The target is the thiamine biosynthesis protein ThiS from an unclassified Cenarchaeum: MIIIKLLGGAKKTFPQYTPDTSETTISKLLHNMVQNLPPNTPIPDTKNILVAVNGVDSSALDGRNTIIRDGDVVSIIPIIHGGSSGLWFDIPPYVVLVFCARADAINLDEMRQSYPTLRIQAINPHYVLSESHLRRILEISITAEKNKDILSNNLEIDIIQRLAGTTQISSAIQTAGAPTNDTCLVISLGESRELRQLLCNVQCSTMKFSGDVERLQQTFGFAQSHKRAGYNLEDILVECASILR

The starting design is a 94-residue minibinder: MKKEVKKLEEKLYEVAKNVNKEEGEKLLKILGLKNGLKKITKENIDKKFDKLKKSFKADQVFVFRELRKAFGLKESDSMNTIIKKIKEQFKKAL

A model of the two together, with the target as the first chain:
Amino acid sequence: MIIIKLLGGAKKTFPQYTPDTSETTISKLLHNMVQNLPPNTPIPDTKNILVAVNGVDSSALDGRNTIIRDGDVVSIIPIIHGGSSGLWFDIPPYVVLVFCARADAINLDEMRQSYPTLRIQAINPHYVLSESHLRRILEISITAEKNKDILSNNLEIDIIQRLAGTTQISSAIQTAGAPTNDTCLVISLGESRELRQLLCNVQCSTMKFSGDVERLQQTFGFAQSHKRAGYNLEDILVECASILR
Amino acid sequence: MKKEVKKLEEKLYEVAKNVNKEEGEKLLKILGLKNGLKKITKENIDKKFDKLKKSFKADQVFVFRELRKAFGLKESDSMNTIIKKIKEQFKKAL
Repeated sequence: MIIIKLLGGAKKTFPQYTPDTSETTISKLLHNMVQNLPPNTPIPDTKNILVAVNGVDSSALDGRNTIIRDGDVVSIIPIIHGGSSGLWFDIPPYVVLVFCARADAINLDEMRQSYPTLRIQAINPHYVLSESHLRRILEISITAEKNKDILSNNLEIDIIQRLAGTTQISSAIQTAGAPTNDTCLVISLGESRELRQLLCNVQCSTMKFSGDVERLQQTFGFAQSHKRAGYNLEDILVECASILR
Repeated sequence: MKKEVKKLEEKLYEVAKNVNKEEGEKLLKILGLKNGLKKITKENIDKKFDKLKKSFKADQVFVFRELRKAFGLKESDSMNTIIKKIKEQFKKAL
């Protein structure tokens, strides 16, 4: 029996489906799943779906021509819709994947060992206000790496230092590092192929930003002079990160 | 004083106007753009910009944002890059 796992938003898109064959291709599988959609259901764009076979991204196999056989586990993962698969964007030379996960469902050291070409950092989500905030911080860190002007010896530490507003590594981790019993924000940078493989093998949760305005104001020690210039909190945080050294 | 130097100094006055009074006055004082202070020269430019780099604290950060705007620099340019590029423009004009 071929086992179909509908992950994230795929459960909202597709009804449950049990293939009646012992062998098929991903292309035929997706076609049959679309054919089983309820009447008047909008046809989804299957190009925006990651399909993994036994935890391996099918693009690393034969793509849509990959043969699926009896006993295979096929995971269907939407990759563009927020809230199910995280956020994807580009800051050259990197592709960036950001996803939420339970801290006890990930091991950062093991992820870094399994994906040595990726730069991976786990963050307390209270220190990120929005996608815009995060993207602006990442632009600063990546630019600093290109200029050999990062705060420490590697990019993933530079990112957490700028989010925490400190050049002290231990203070940055204590301040903005992943909580032990709650959701964390995982920031992953590298090439698309490796990032897809990472996503196939993590238990991600619904993507959301949960920035804590009061905590950030206290961490950065904001004064009334910041507020009277008419700048919003995100602008202040980005400026503080930019001039941290 | 050359016409180009005056243009760069005018950019610094614009920065001072676009930040709070304390930040603006501090910027102008450090760079010699107030009465009775030595103006920027080839001989003192490095010392003045080193003092600028060291003089602003976390609650006075918007001067560097306005310096980026006035001198056509990027949001991702660090304090070190801001100082370097502005110094280079002054050195060419001097």

The site is a mostly helical surface of the target, where nonpolar I236, V238 and I243 lie among charged R136, D235 and E239, with H226, Y231 and D149 nearby. The binder meets it with helix 4, the loops on either side and the beginning of helix 5. All mutations are in the binder, and every residue numbered above 94 belongs to the target. The structures and binding effects described here are all calculated, not measured. Each candidate is built on and compared with the working design, the best one so far.

The first candidate combines D59S, F62W and F64Y. In the binder, loop residue D59 makes a backbone hydrogen bond with target H226. On helix 4, F62 rests against H226, Y231 and I236, and F64 against I243. Predicted binding is weaker, and the candidate has no reliable placement on the target. The larger rings may fit poorly, but the three effects cannot be separated.

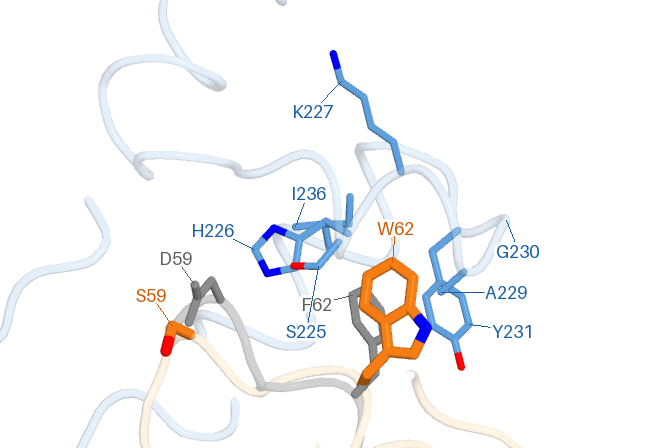
F62W and D59S overlaid on the earlier pose near H226, Y231 and I236, with old side chains gray, new ones orange and target residues blue. The close-ups each come from a single predicted structure, whose polar contacts are dashed; the text counts only contacts that most of the models share.

R68E reverses a charge on helix 4, where the arginine forms a salt bridge with target E239 and a hydrogen bond with S242. The modelled interface deteriorates, leaving no trustworthy pose. A likely reason is that glutamate replaces attraction to E239 with repulsion.

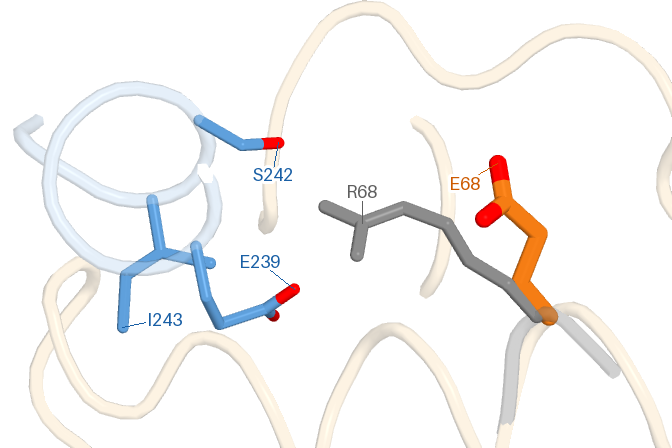
R68E overlaid on the earlier pose, beside target E239, S242 and I243.

Next, D59E is paired with R65D. D59 has its bond to H226, while R65, on helix 4, lies against Y231, forms a salt bridge with D235 and makes a backbone hydrogen bond with E239. This pair weakens predicted binding, and the complex has no dependable geometry. An aspartate at 65 would face two acidic target residues, a plausible source of trouble.

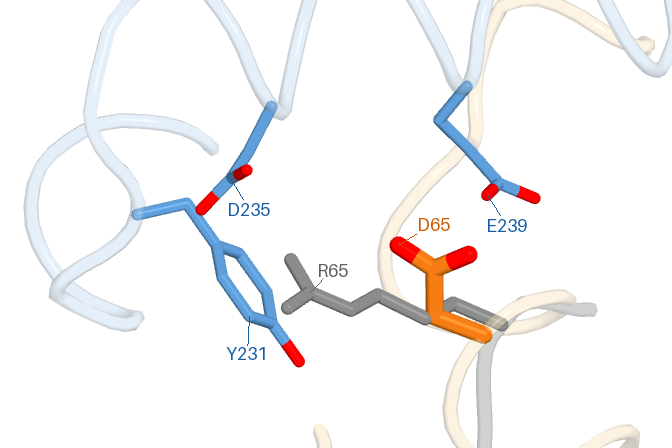
R65D overlaid on the earlier pose, with target Y231, D235 and E239.

D59E alone lengthens the residue that bonds to H226 by one carbon. Predicted binding is essentially unchanged. E59 finds no lasting partner, and binder R65 trades its backbone bond to E239 for packing against it. The bond to H226 therefore seems dispensable, which points to R65D as the main cause of the previous loss.

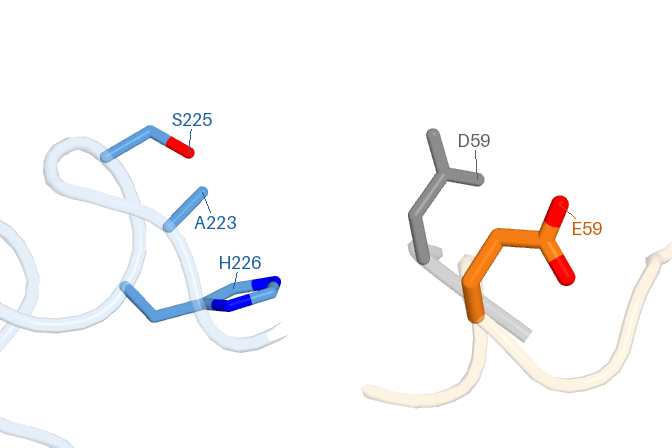
D59E near target A223, S225 and H226.

S76A removes a hydroxyl in the loop after helix 4. The serine touches target E139 and T143 and hydrogen-bonds to the latter. The modelled interface improves, and S76A enters the working design. Alanine still touches both residues and adds I140. A small nonpolar group probably suits this spot better than a hydroxyl, which must give up its bonds to water on burial.

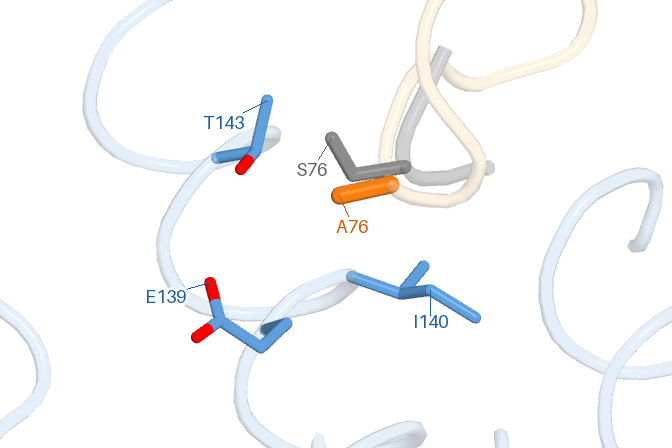
S76A with target E139, I140 and T143.

F64R and M79F change two residues that lean on target I243. M79, in helix 5, also shares a main-chain hydrogen bond with S242. Predicted binding is much weaker, with no credible pose. A charge beside I243 could be costly, as could a rigid ring in place of flexible methionine; either or both may be responsible.

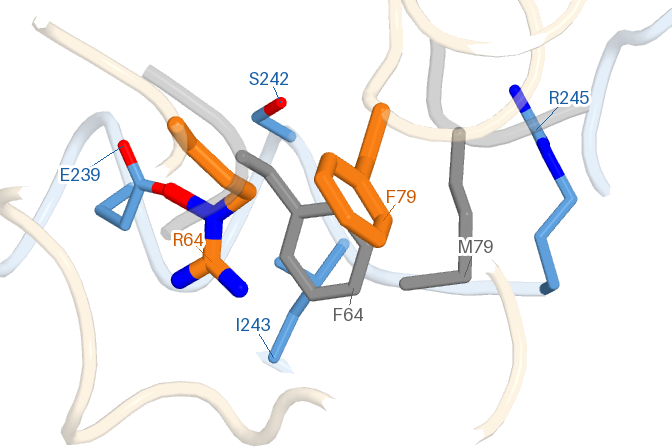
F64R and M79F around target E239, S242, I243 and R245.

F62Y adds a hydroxyl to a ring that, in the current model, contacts target Y231, D235, I236 and E239. Predicted binding is stronger, so the tyrosine is carried forward. It packs against H226, Y231 and I236 and hydrogen-bonds to H226, which may explain the gain. Elsewhere, binder E75 gains a backbone bond to S242, while S78 and N80 lose their bonds to D149 and A76 moves off E139.

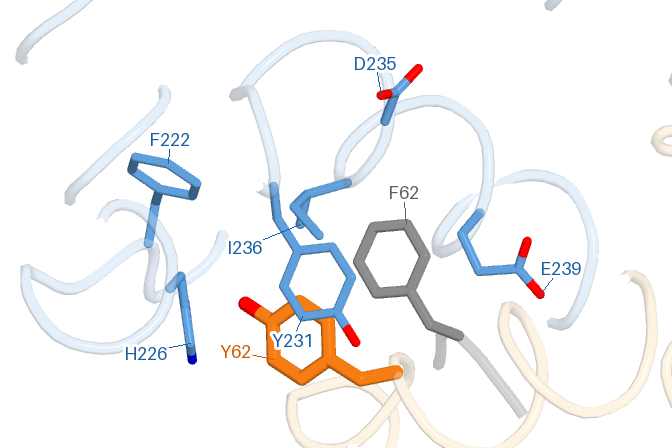
F62Y among target H226, Y231, D235, I236 and E239.

The following candidate carries Y62F, E66L and N80A. Y62 hydrogen-bonds to target H226, E66 on helix 4 does so to Y231, and N80 on helix 5 touches R245. The modelled interface deteriorates sharply, and no pose can be trusted. All three mutations remove polar groups, so lost hydrogen bonding is a reasonable suspect, though no single change can be blamed.

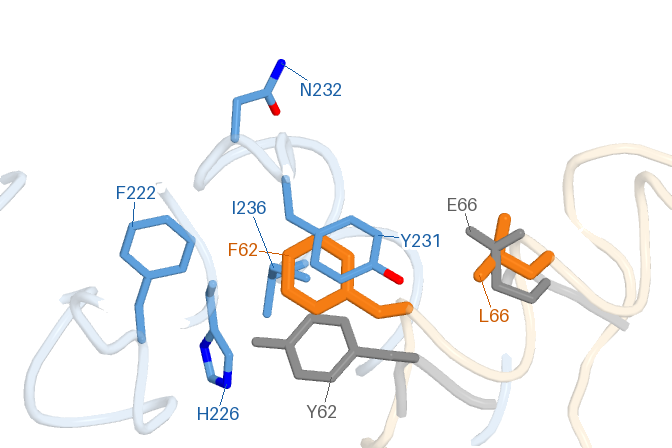
Y62F and E66L overlaid on the earlier pose, near target H226, Y231 and I236.

V61A and R65K shorten two side chains on helix 4. V61 sits against target I236, E239, C240 and I243. R65 contacts Y231, D235 and E239, with a salt bridge to D235 and the like charge of R136 nearby. The result is much weaker predicted binding. A61 no longer reaches I236. K65 stays against E239, making a backbone bond to it, and remains near R136, but loses Y231 and the D235 salt bridge. Either shortening could matter.

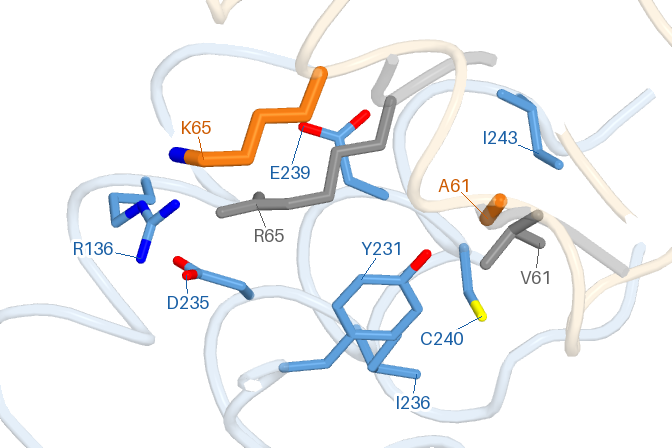
V61A and R65K with target Y231, D235, I236, E239, C240 and I243.

K53W puts a large ring on helix 3, where the lysine has no consistent target contact. Predicted binding weakens. The tryptophan lies against target R245, and other contacts shift: binder S78 regains its bond to D149, for example, while R65 stops packing against E239. These exchanges do not clearly explain the loss, but an added contact is evidently no guarantee of improvement.

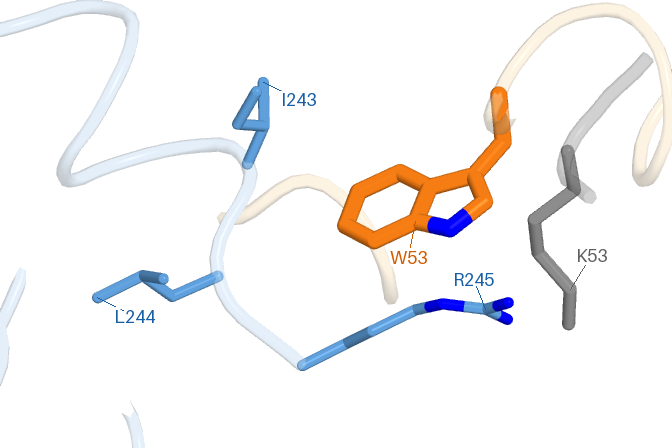
K53W beside target I243, L244 and R245.

V61A now appears by itself, trimming the valine that touches target I236, E239, C240 and I243. The modelled interface deteriorates greatly. Alanine keeps the other partners but loses I236, while binder S78 gains a bond to D149 and E75 loses its bond to S242. With these neighbors, the smaller residue probably leaves a nonpolar gap. This mutation could account for the earlier loss with R65K, so the lysine's own effect remains unknown.

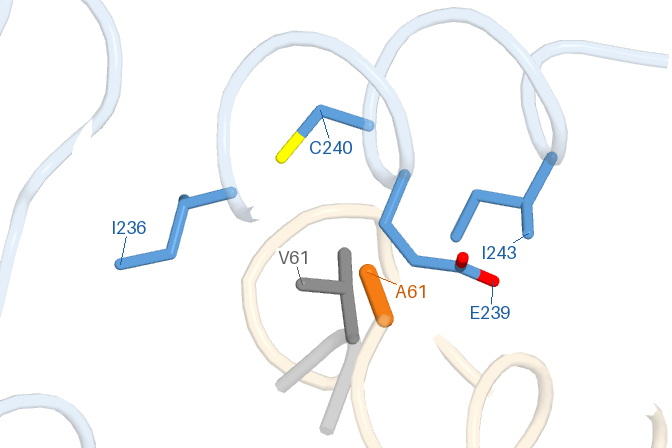
V61A facing target I236, E239, C240 and I243.

R68N places a short, neutral amide where arginine packs and pairs with target E239 and bonds to S242. Predicted binding is far weaker, and the binder has no convincing placement. Since asparagine brings no negative charge, repulsion is unlikely to be the whole story at 68: the position seems to need positive charge, reach or both.

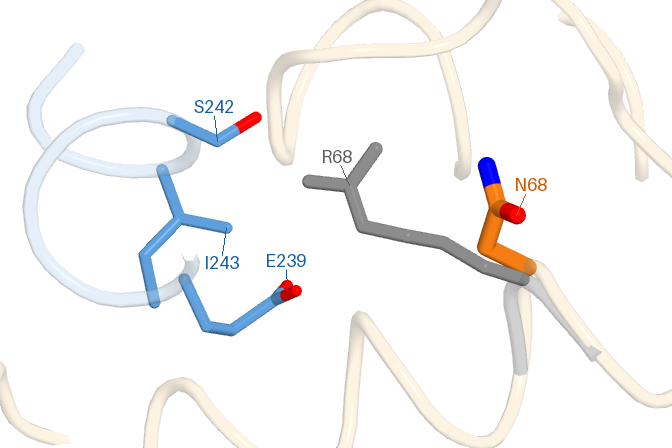
R68N overlaid on the earlier pose, next to target E239, S242 and I243.

Y62I comes together with R68K. The tyrosine contacts target H226, Y231 and I236, with a hydrogen bond to H226, and the arginine holds E239 and S242. The modelled interface improves greatly, and both mutations join the working design. I62 touches H226 and Y231 without a hydrogen bond, and K68 preserves the salt bridge to E239 and the bond to S242. In the binder's loop, S78 recovers D149, A76 exchanges T143 for E139, and E75 ends up near the like charge of E239. Position 62 evidently need not be aromatic, but neither mutation can be credited separately.

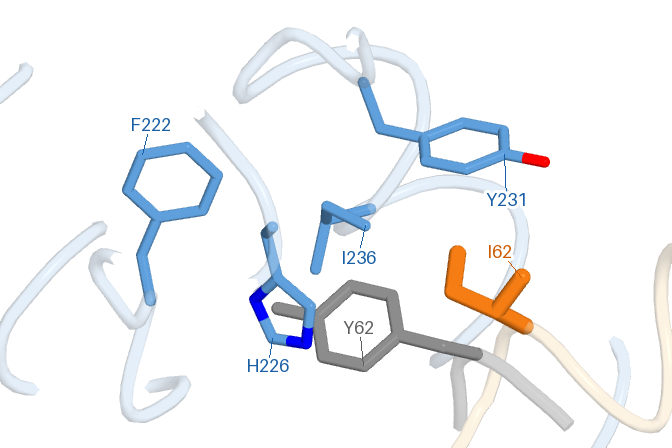
Y62I with target F222, H226, Y231 and I236.

K68T replaces the lysine that binds target E239 and S242 with a short, branched residue. Predicted binding falls steeply, and no reliable pose emerges. Threonine cannot form the salt bridge, and its result agrees with those for glutamate and asparagine in suggesting that a long, positive side chain belongs here.

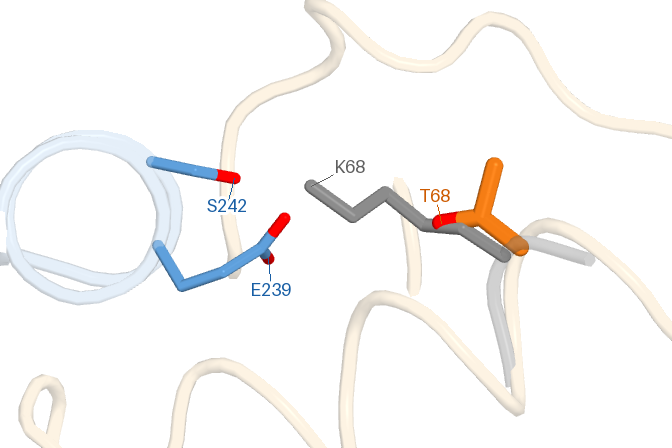
K68T overlaid on the earlier pose, by target E239 and S242.

Another candidate combines K53E, I62L and E75V. K53 now touches target R245, and I62 contacts H226 and Y231. Loop residue E75 forms a salt bridge with R136 and lies against V238, close to E239. The modelled interface deteriorates severely, with no dependable pose. Valine cannot pair with R136, which offers one explanation, although the other two mutations may contribute.

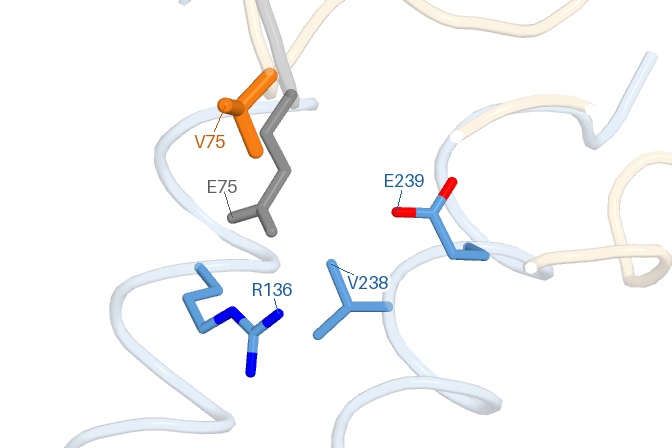
E75V overlaid on the earlier pose, with target R136, V238 and E239.

V61A, I62M and S78T are tried together. V61 currently touches target E239, C240 and I243, I62 touches H226 and Y231, and loop residue S78 hydrogen-bonds to D149. Predicted binding is stronger, and all three are kept. A61 retains the valine's partners, while M62 leaves H226 and lies against Y231, I236 and E239. T78 keeps the D149 bond and adds contact with A144, and binder R65 gains a backbone bond to E239.

V61A is costly in the earlier background, so why is it tolerated here? Valine has already lost I236 in this working design, and methionine now covers that residue from next door. This is a plausible account, but it does not show that alanine itself helps, or which mutation supplies the gain.

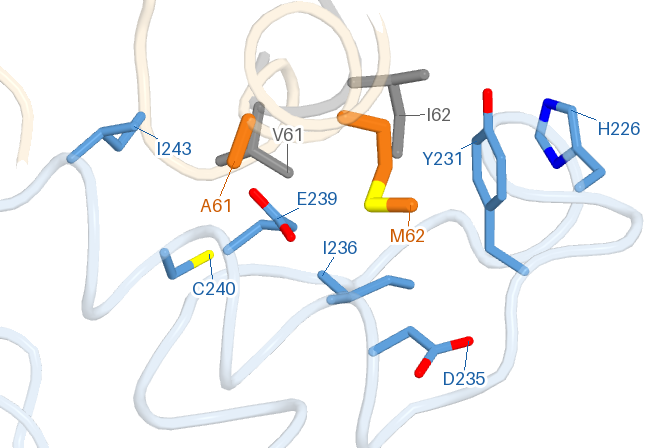
V61A and I62M against target Y231, I236, E239, C240 and I243.

N20S and E75Y alter two binder loops. N20 only grazes target R228 and Y231, whereas E75 pairs with R136 and contacts V238, near E239. The modelled interface deteriorates. S20 has no persistent contact, and Y75 rests on R136 and hydrogen-bonds to E139. Losing the salt bridge probably outweighs any relief from repulsion by E239, though N20S may share the responsibility.

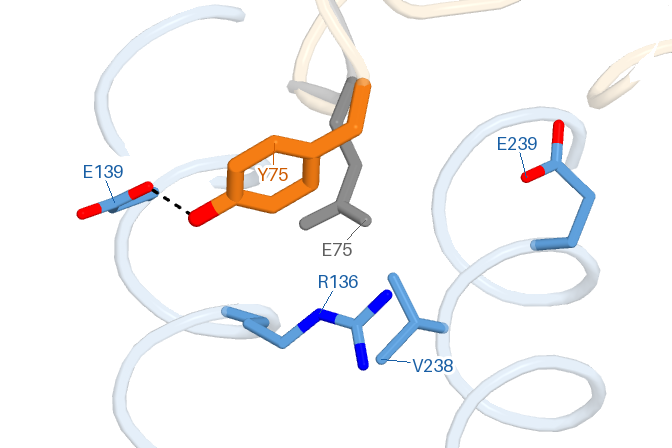
E75Y among target R136, E139, V238 and E239.

A58R enlarges a residue in the loop before helix 4 that just brushes target F222 and C240. Predicted binding stays about level, and the working design keeps its alanine. The arginine hydrogen-bonds to the backbone of G165 and touches F220 and C240. The cost of immobilizing a long, charged side chain may cancel these gains.

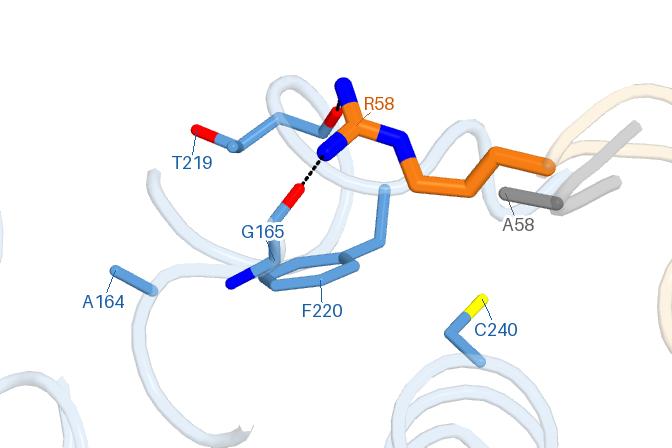
A58R near target G165, F220 and C240.

The best design overall carries V61A, F62M, R68K, S76A and S78T relative to the start. Its predicted binding is much stronger than the starting design's, and its interface is modelled with confidence.

Its sequence is: MKKEVKKLEEKLYEVAKNVNKEEGEKLLKILGLKNGLKKITKENIDKKFDKLKKSFKADQAMVFRELKKAFGLKEADTMNTIIKKIKEQFKKAL

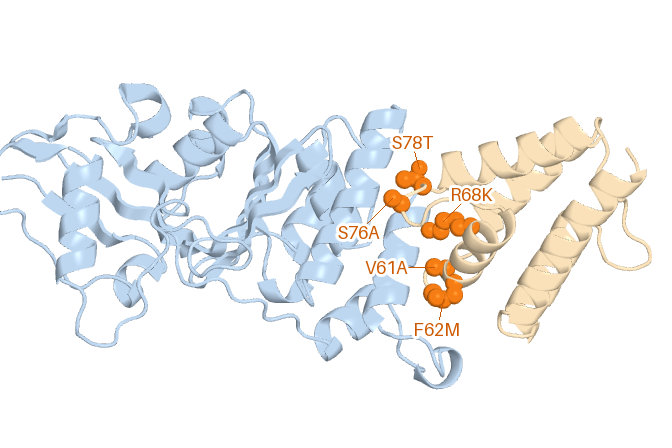
The whole final complex, with the target pale blue, the binder pale orange and side chains that differ from the start as orange spheres.

Against this target, the predictions favor positive side chains on helix 4 facing the acidic pair D235 and E239. Binder position 68 has the clearest requirement: lysine or arginine reaches E239 and S242, while acidic or short neutral residues fare poorly. Arginine at 65 pairs with D235, and an acid there appears harmful. At 75, glutamate complements target R136; both candidates that replace it do worse, though each carries other mutations.

The predictions also favor nonpolar coverage of target Y231, I236, C240 and I243. Binder positions 61 and 62 are best chosen together, since alanine at 61 is costly beside tyrosine but accommodated in the design with methionine. F64 and M79 cover I243, and replacing them jointly with arginine and phenylalanine is unfavorable. In the loop, alanine at 76 suits the surface by I140, and serine or threonine at 78 supplies a hydroxyl for D149. Larger side chains at the margins, at 53, 58 and 59, bring no predicted benefit, even when they make new contacts.